User: What surface does the binder cover? The target is a SnoaL-like domain-containing protein from Sphingomonadaceae, and the binder is an 81-residue minibinder.

Target: MATAPQSTGIDRAISADDRWKLHDLVSEHWARVDRISSGCASEFYEADATMRIGALVRDGQTSISEYFADRRNQEDESGRRTRHAISGLVVSATDADACALRFLAVVHAGTGDLPFSSGPPATIADFTATCRRQCDGRWLITDIHAAVIFVGPGAASHAK

Starting binder: LSFPPPEDLESALEVFARALRRFRRRRAGGGGGASAEDEALLARAADQLLRFYAESDDPSDLSSEDRELVELAQEYMLYMV

Backbone model:
């Protein structure tokens, strides 16, 4: 008769290896932004990807790469550095080669000489993203959105 | 202290301009500088402005002063995360 709601088989189709790759993608993405590792985080985006921070939109990998470059230049001028503490990453399959991600970012920022004085986070944001598997097995971001939930001291440290 | 929610692009520009002046004044005033509440107000005003800007029919009609406000809101949002 009536049956329990069908669980999606798509979640079961995402392999353990794919889930590891997606966790590593998120970790390395933010490590590049935070200057823990070299390279640009834009390399994790598809050519037509969209990045959103609230209502701010960057369309396409070129525009996203310019954002990361501009961010780095502003940091070089001001001495600002960040750390993104990522937690609660959930991976949900949406298609055979597509998934959704959600995670929390707690962002700390400081300016000047290390070590920075500790304080409350500069921001806390809820992230959602979509990703697509490439023919070589790598995953790339197709859309990412930050919904800013908390704003604290230092969030606007680069504002004029 | 709070600002009324804007109802269109023109009012969103005015709200953001007021939030920005308040933020700058308090940051420049010494002491503790701008508060977390001032930063949250600025963030909300910037986001609201960009939302109305994205929905506008002809953004090229903005005055140079209003275009600068939009650019400042965009620049501010770049550092939110």
């Amino acid at each position: 008769m009536a049956t329990a709601p069908q669980s999606t088989g798509i979640d079961r189709a995402i392999s353990a290896d794919d889930r590891w790759k997606l966790h590593d993608l998120v970790s390395e993405h933010w490590a590049r932004v935070d200057r823990i590792s070299s390279g640009c985080a834009s390399e994790f985006y598809e050519a037509d990807a969209t990045m959103r921070i609230g209502a701010l939109v960057r369309d396409g990998q070129t525009s996203i790469s310019e954002y990361f470059a501009d961010r780095r230049n502003q940091e070089d001028e001001s001495g600002r550095r960040t750390r993104h503490a990522i937690s609660g990453l959930v991976v949900s399959a949406t298609d055979a080669d597509a998934c959704a991600l959600r995670f929390l970012a707690v962002v700390h920022a400081g300016t000047g000489d290390l070590p920075f004085s500790s304080g409350p986070p500069a921001t806390i944001a809820d992230f959602t993203a979509t990703c697509r598997r490439q023919c070589d097995g790598r995953w790339l971001i197709t859309d990412i959105h930050a919904a800013v939930i908390f704003v604290g001291p230092g969030a606007a440290s680069h504002a004029k | 202290l709070s600002f009324p929610p804007p109802e269109d692009l023109e009012s969103a520009l005015e709200v953001f301009a007021r939030a920005l002046r308040r933020f700058r004044r308090r940051r420049a005033g010494g002491g503790g500088g701008a508060s977390a509440e001032d930063e949250a107000l600025l963030a909300r005003a910037a986001d609201q402005l960009l939302r109305f800007y994205a929905e506008s029919d002809d953004p090229s009609d903005l005055s140079s002063e209003d275009r600068e406000l939009v650019e400042l809101a965009q620049e501010y949002m770049l550092y939110m995360v």

Model: It covers a largely hydrophobic patch formed by target I53, L56, Y67, A125, F127 and V148, along with the target's tail from P153 to K160. All structures and effects here come from computation, not experiment.

User: Starting from that working design, what do the binder mutations A40Y, Y76M and M77V do?

Model: Predicted affinity is lower. Y40 rests against target V151, which alanine only grazes, and V77 keeps methionine's partners, target I53 and L56. However, M76 trades packing on target A156 and A159 for a backbone hydrogen bond to H158. Lost packing, also at binder L50 and M80, may outweigh the gains.

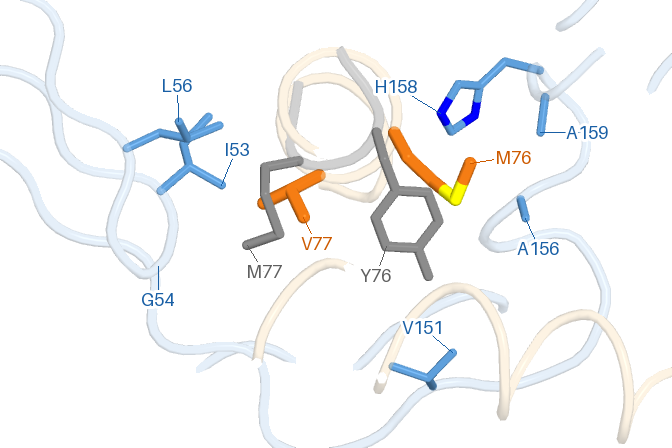
Y76M and M77V near target I53, L56 and A156, with old side chains gray, new ones orange and target residues blue. Each close-up shows one of several predicted models, with close polar atoms joined by dashes; only those that persist from model to model count as bonds in the text.

User: What about L78M, Y79Q and M80D?

Model: This step is predicted to be very harmful, and the binder cannot be placed reliably. Originally, these positions lie against target L56, Y67, Q74 and V148, among others. Putting charged aspartate beside greasy V148 is one plausible cost.

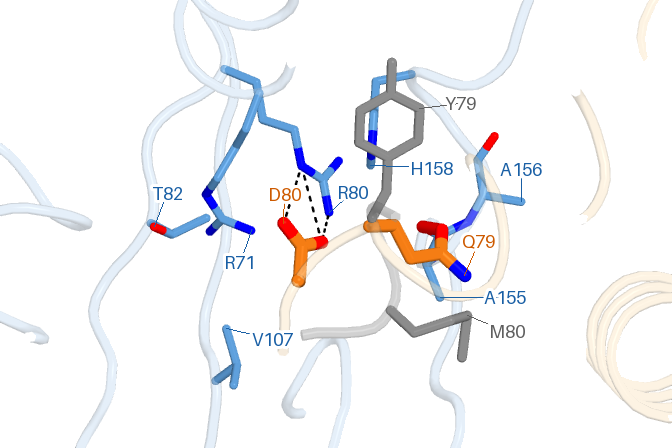
Y79Q and M80D with target R71, R80 and H158.

User: And L78R, M80K and V81L?

Model: Predicted affinity is much lower. R78 loses target L56 and approaches target R58, whose like charge probably repels it. K80 keeps a backbone bond to target T123 but loses methionine's packing, while L81 still finds hydrophobic partners.

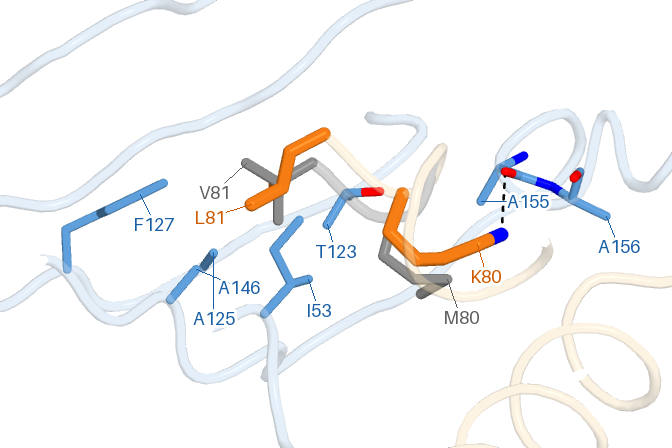
V81L and M80K with target I53, T123 and F127.

User: How do E68Q, L78V and V81F fare?

Model: They are predicted to be very harmful. Binder position 68 has no lasting contact either way, and the shorter V78 no longer reaches target L56. F81 touches more of the pocket around target A125 and F127 than valine does, so added contacts do not ensure a better fit.

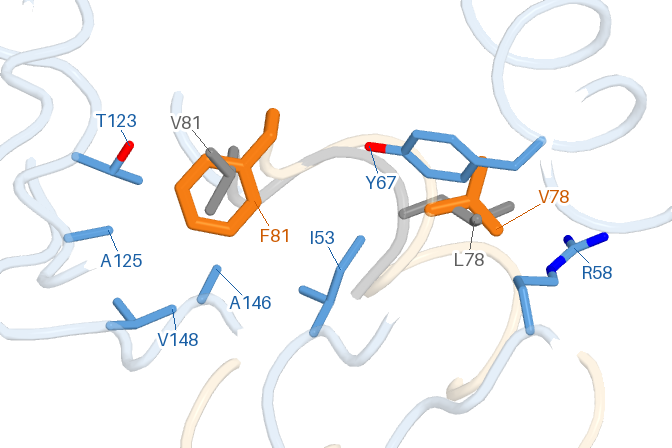
V81F and L78V with target I53, Y67 and A125.

User: What happens with L72E, Y76I and V81S?

Model: The step is predicted to be harmless, though with no gain, so the working design stays. S81 gives up valine's packing and its bond to target H84, and I76 keeps only target A159. Previously free position 72 now hydrogen-bonds to the target's K160 backbone, which may compensate.

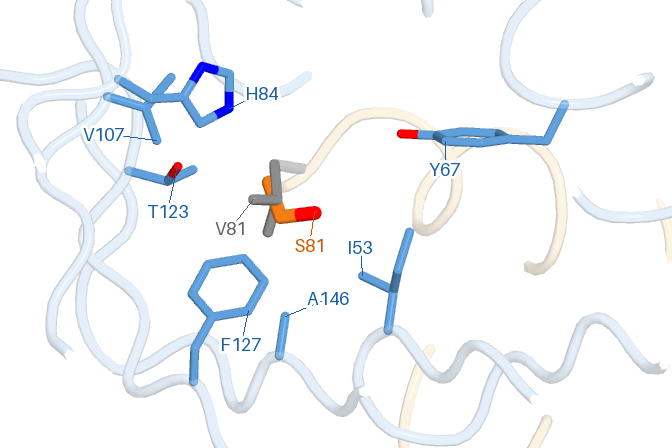
V81S with target H84 and F127.

User: And D47I, Y79W and M80T?

Model: Together they are predicted to be harmful. W79 spreads more widely than tyrosine over the target helix bearing Y67 and Q74. But I47 swaps a hydrogen bond to the target's A55 backbone for contact with V148, and T80 loses methionine's packing. Those losses may dominate.

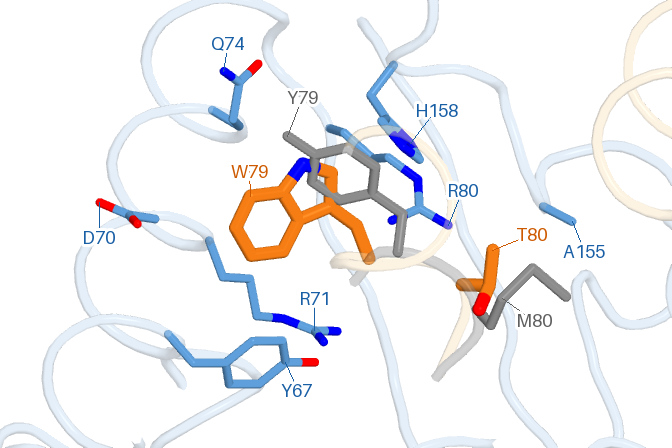
Y79W and M80T with target Y67, R71 and Q74.

User: What of D47F, M77W and V81D?

Model: Predicted affinity is far lower, with no dependable model of the complex. F47 cannot form aspartate's side-chain hydrogen bond, W77 may crowd target I53 and L56, and D81 would bring extra charge toward target F127.

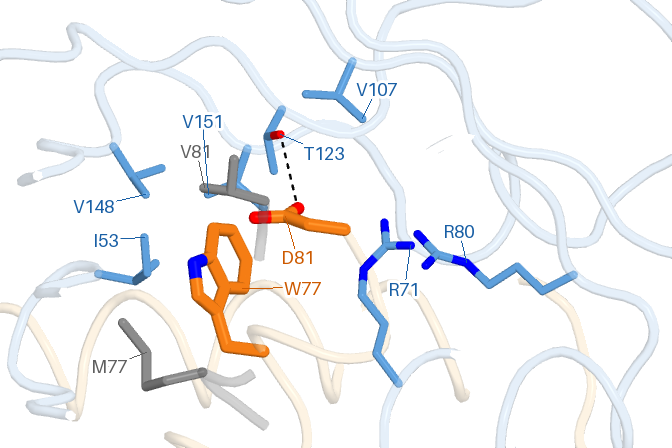
V81D and M77W with target I53, R71 and V148.

User: Suppose the mutations are R27L, M77Q and V81A.

Model: That is predicted to be very harmful, and the binder's position becomes uncertain. Leucine cannot replace arginine's bonds to the backbone of target A159 and K160. Polar Q77 may also suit target I53 and L56 poorly, and A81 offers less to pack with.

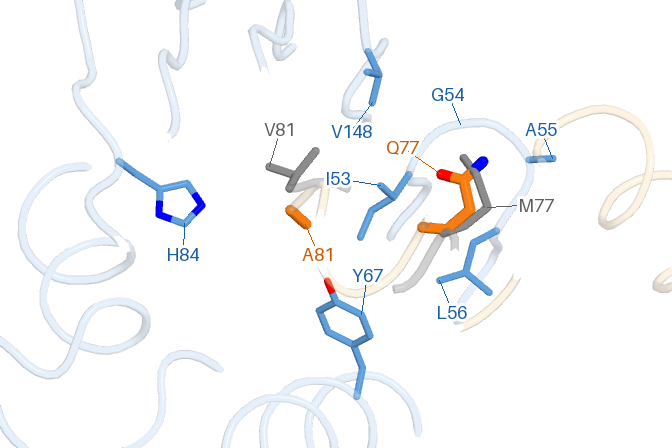
V81A and M77Q with target I53, L56 and H84.

User: How about A40I, L50E and V81I?

Model: Predicted affinity drops. I40 gains packing along target V151 to P153, but neighboring binder E39 loses several contacts with that tail, perhaps through crowding. E50 loses target A55 and sets a charge against L56. I81 adds target V148 but drops the bond to H84.

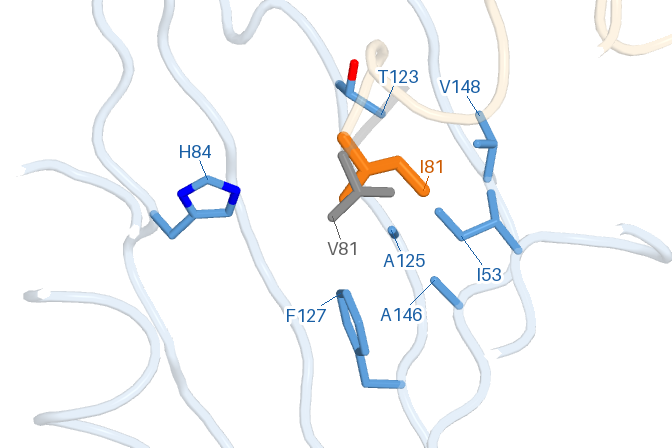
V81I with target H84, F127 and V148.

User: What do E39Y, Q74E and L78M do?

Model: Predicted affinity is higher, and all three enter the working design. Y39 exchanges glutamate's backbone hydrogen bonds for packing on target G152 and P153, and aromatic rings often sit well against glycine and proline. Binder E74 keeps target L56, and M78 keeps both L56 and Y67. The mutations come together, so none earns sole credit.

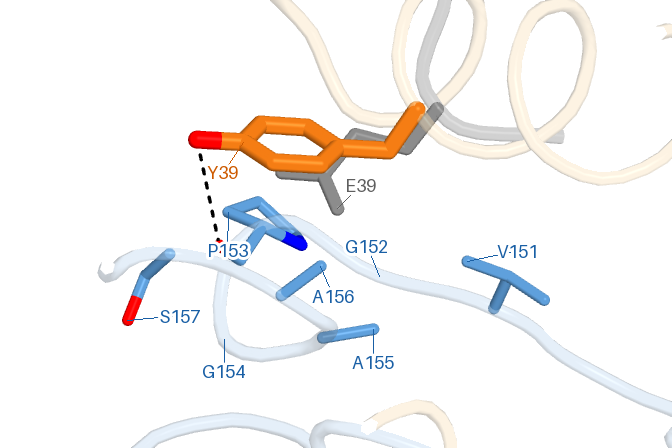
E39Y with target G152 and P153.

User: From there, what about Y39F, D47Q and E74I?

Model: This step is predicted to be strongly harmful. F39 retains the ring's contacts, but Q47 loses the bond to target A55, and I74 only brushes target L56. Binder L50 and M78 also lose contacts there, suggesting a looser hold on that edge of the site.

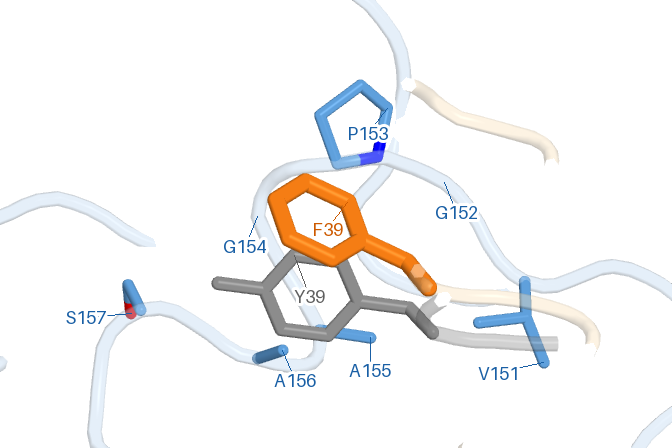
Y39F with target G152, P153 and A156.

User: And M77R, M78E and V81A?

Model: Predicted affinity is much lower, and no trustworthy arrangement emerges. Charges replace the methionines that cover target I53, L56 and Y67, probably a poor match for that oily surface, while A81 shortens the side chain facing target F127.

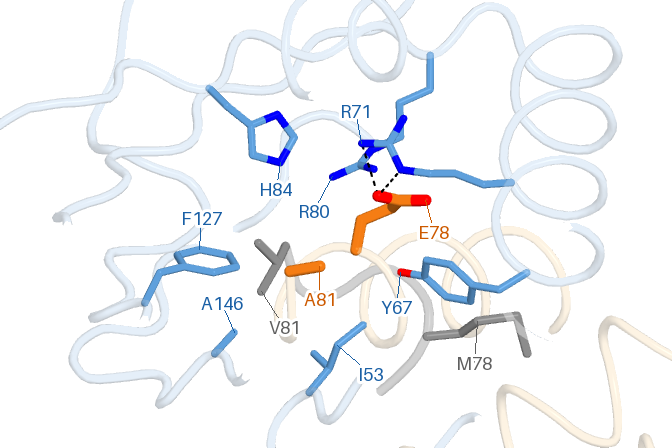
V81A and M78E with target I53, Y67 and F127.

User: What follows from F23I, D47E and R51M?

Model: They are predicted to be harmful. E47 keeps the bond to target A55 and adds packing, position 51 still just skims A55, and position 23 stays out of steady contact. Binder Y76 loses target A159, but the contacts do not clearly explain the result.

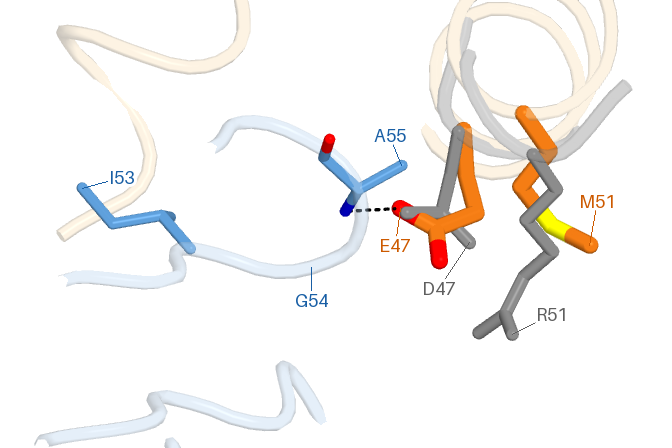
D47E and R51M with target G54 and A55.

User: How do R24K, L50I and Y79E compare?

Model: Predicted affinity is about the same, and they are not kept. K24 loses a faint touch on target K160, and I50 loses target L56. E79 leaves the target helix and hydrogen-bonds to target S157 and R80, so polar contacts may stand in for the ring's packing.

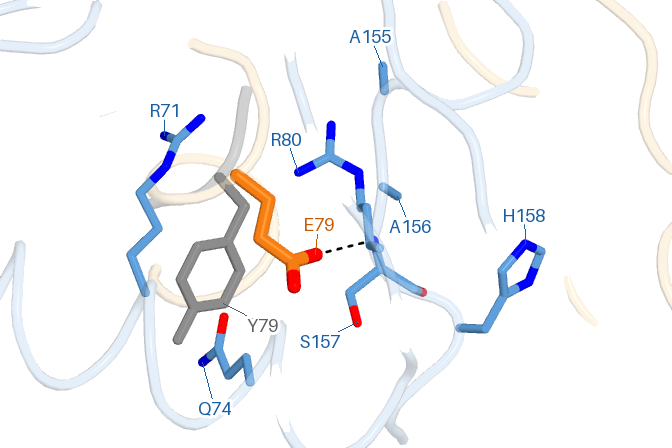
Y79E with target R80, A156 and S157.

User: What about R27E, Y76V and Y79M?

Model: This step is predicted to be helpful, and the working design takes all three. E27 gives up marginal contacts, V76 only grazes target A156 and A159, and M79 bridges target Q74 and A156. Binder R24, Y39 and M80 gain contacts along the target's tail, so smaller side chains may let it settle closer.

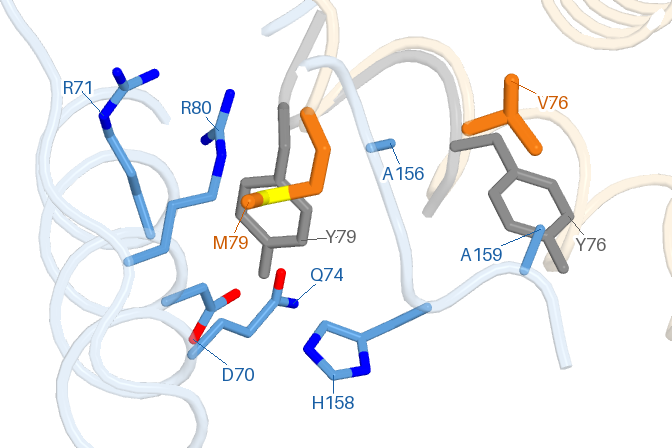
Y79M and Y76V with target Q74, A156 and A159.

User: And Y39R, A43V and E75R?

Model: They are predicted to be harmless but bring no advantage, and are left out. R39 moves tyrosine's hydrogen bond from the target's P153 backbone to A155 and loses V151, which the larger V43 now covers. R75 adds a backbone bond to target H158. These exchanges seem to balance.

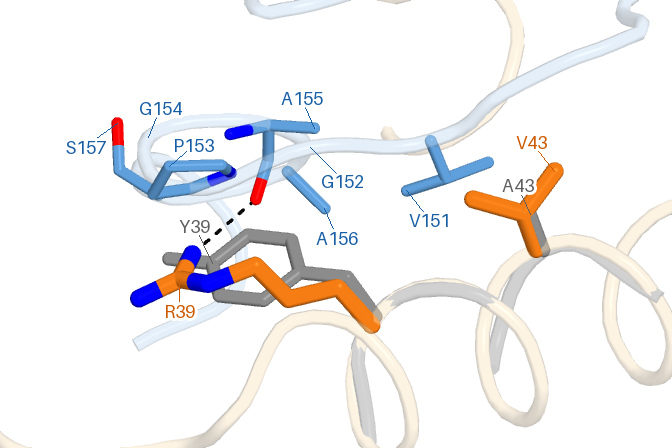
Y39R and A43V with target V151, P153 and A155.

User: Which design comes out best overall?

Model: The one carrying R27E, E39Y, Q74E, Y76V, L78M and Y79M. Its interface is modelled confidently, and its predicted affinity is higher than at the start.

Final binder: LSFPPPEDLESALEVFARALRRFRRREAGGGGGASAEDYALLARAADQLLRFYAESDDPSDLSSEDRELVELAEEVMMMMV

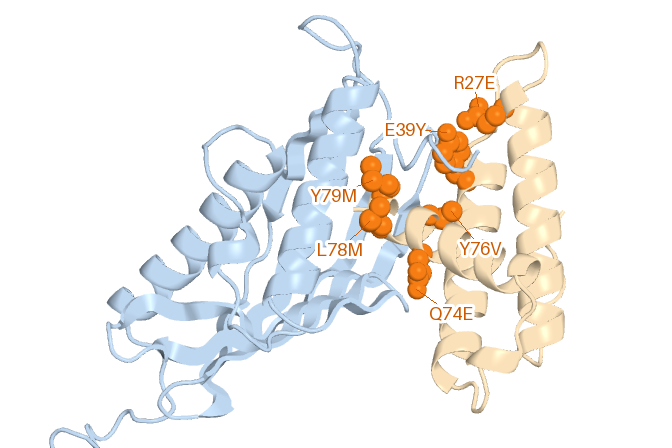
The final complex, with the target pale blue, the binder pale orange and the changed side chains as orange spheres.

User: What does this target want from a binder?

Model: The predictions favor flexible hydrophobic side chains near the binder's C-terminus: M77 against target I53 and L56, methionine or leucine at 78 against target L56 and Y67, and M80 against target V148. Binder V81 meets target F127 while its backbone bonds to target R71 and H84, although serine is tolerated there in one combination.

At the edges, they favor binder D47 bonding to the target's A55 backbone, L50 beside it, and Y39 along target V151 to A155. Position 79 appears more forgiving, with methionine in the best design and glutamate tolerated.

They disfavor charges at binder 77, 78 and 80, replacing D47, and enlarging V81. Every step changes several residues at once, so these preferences remain inferences.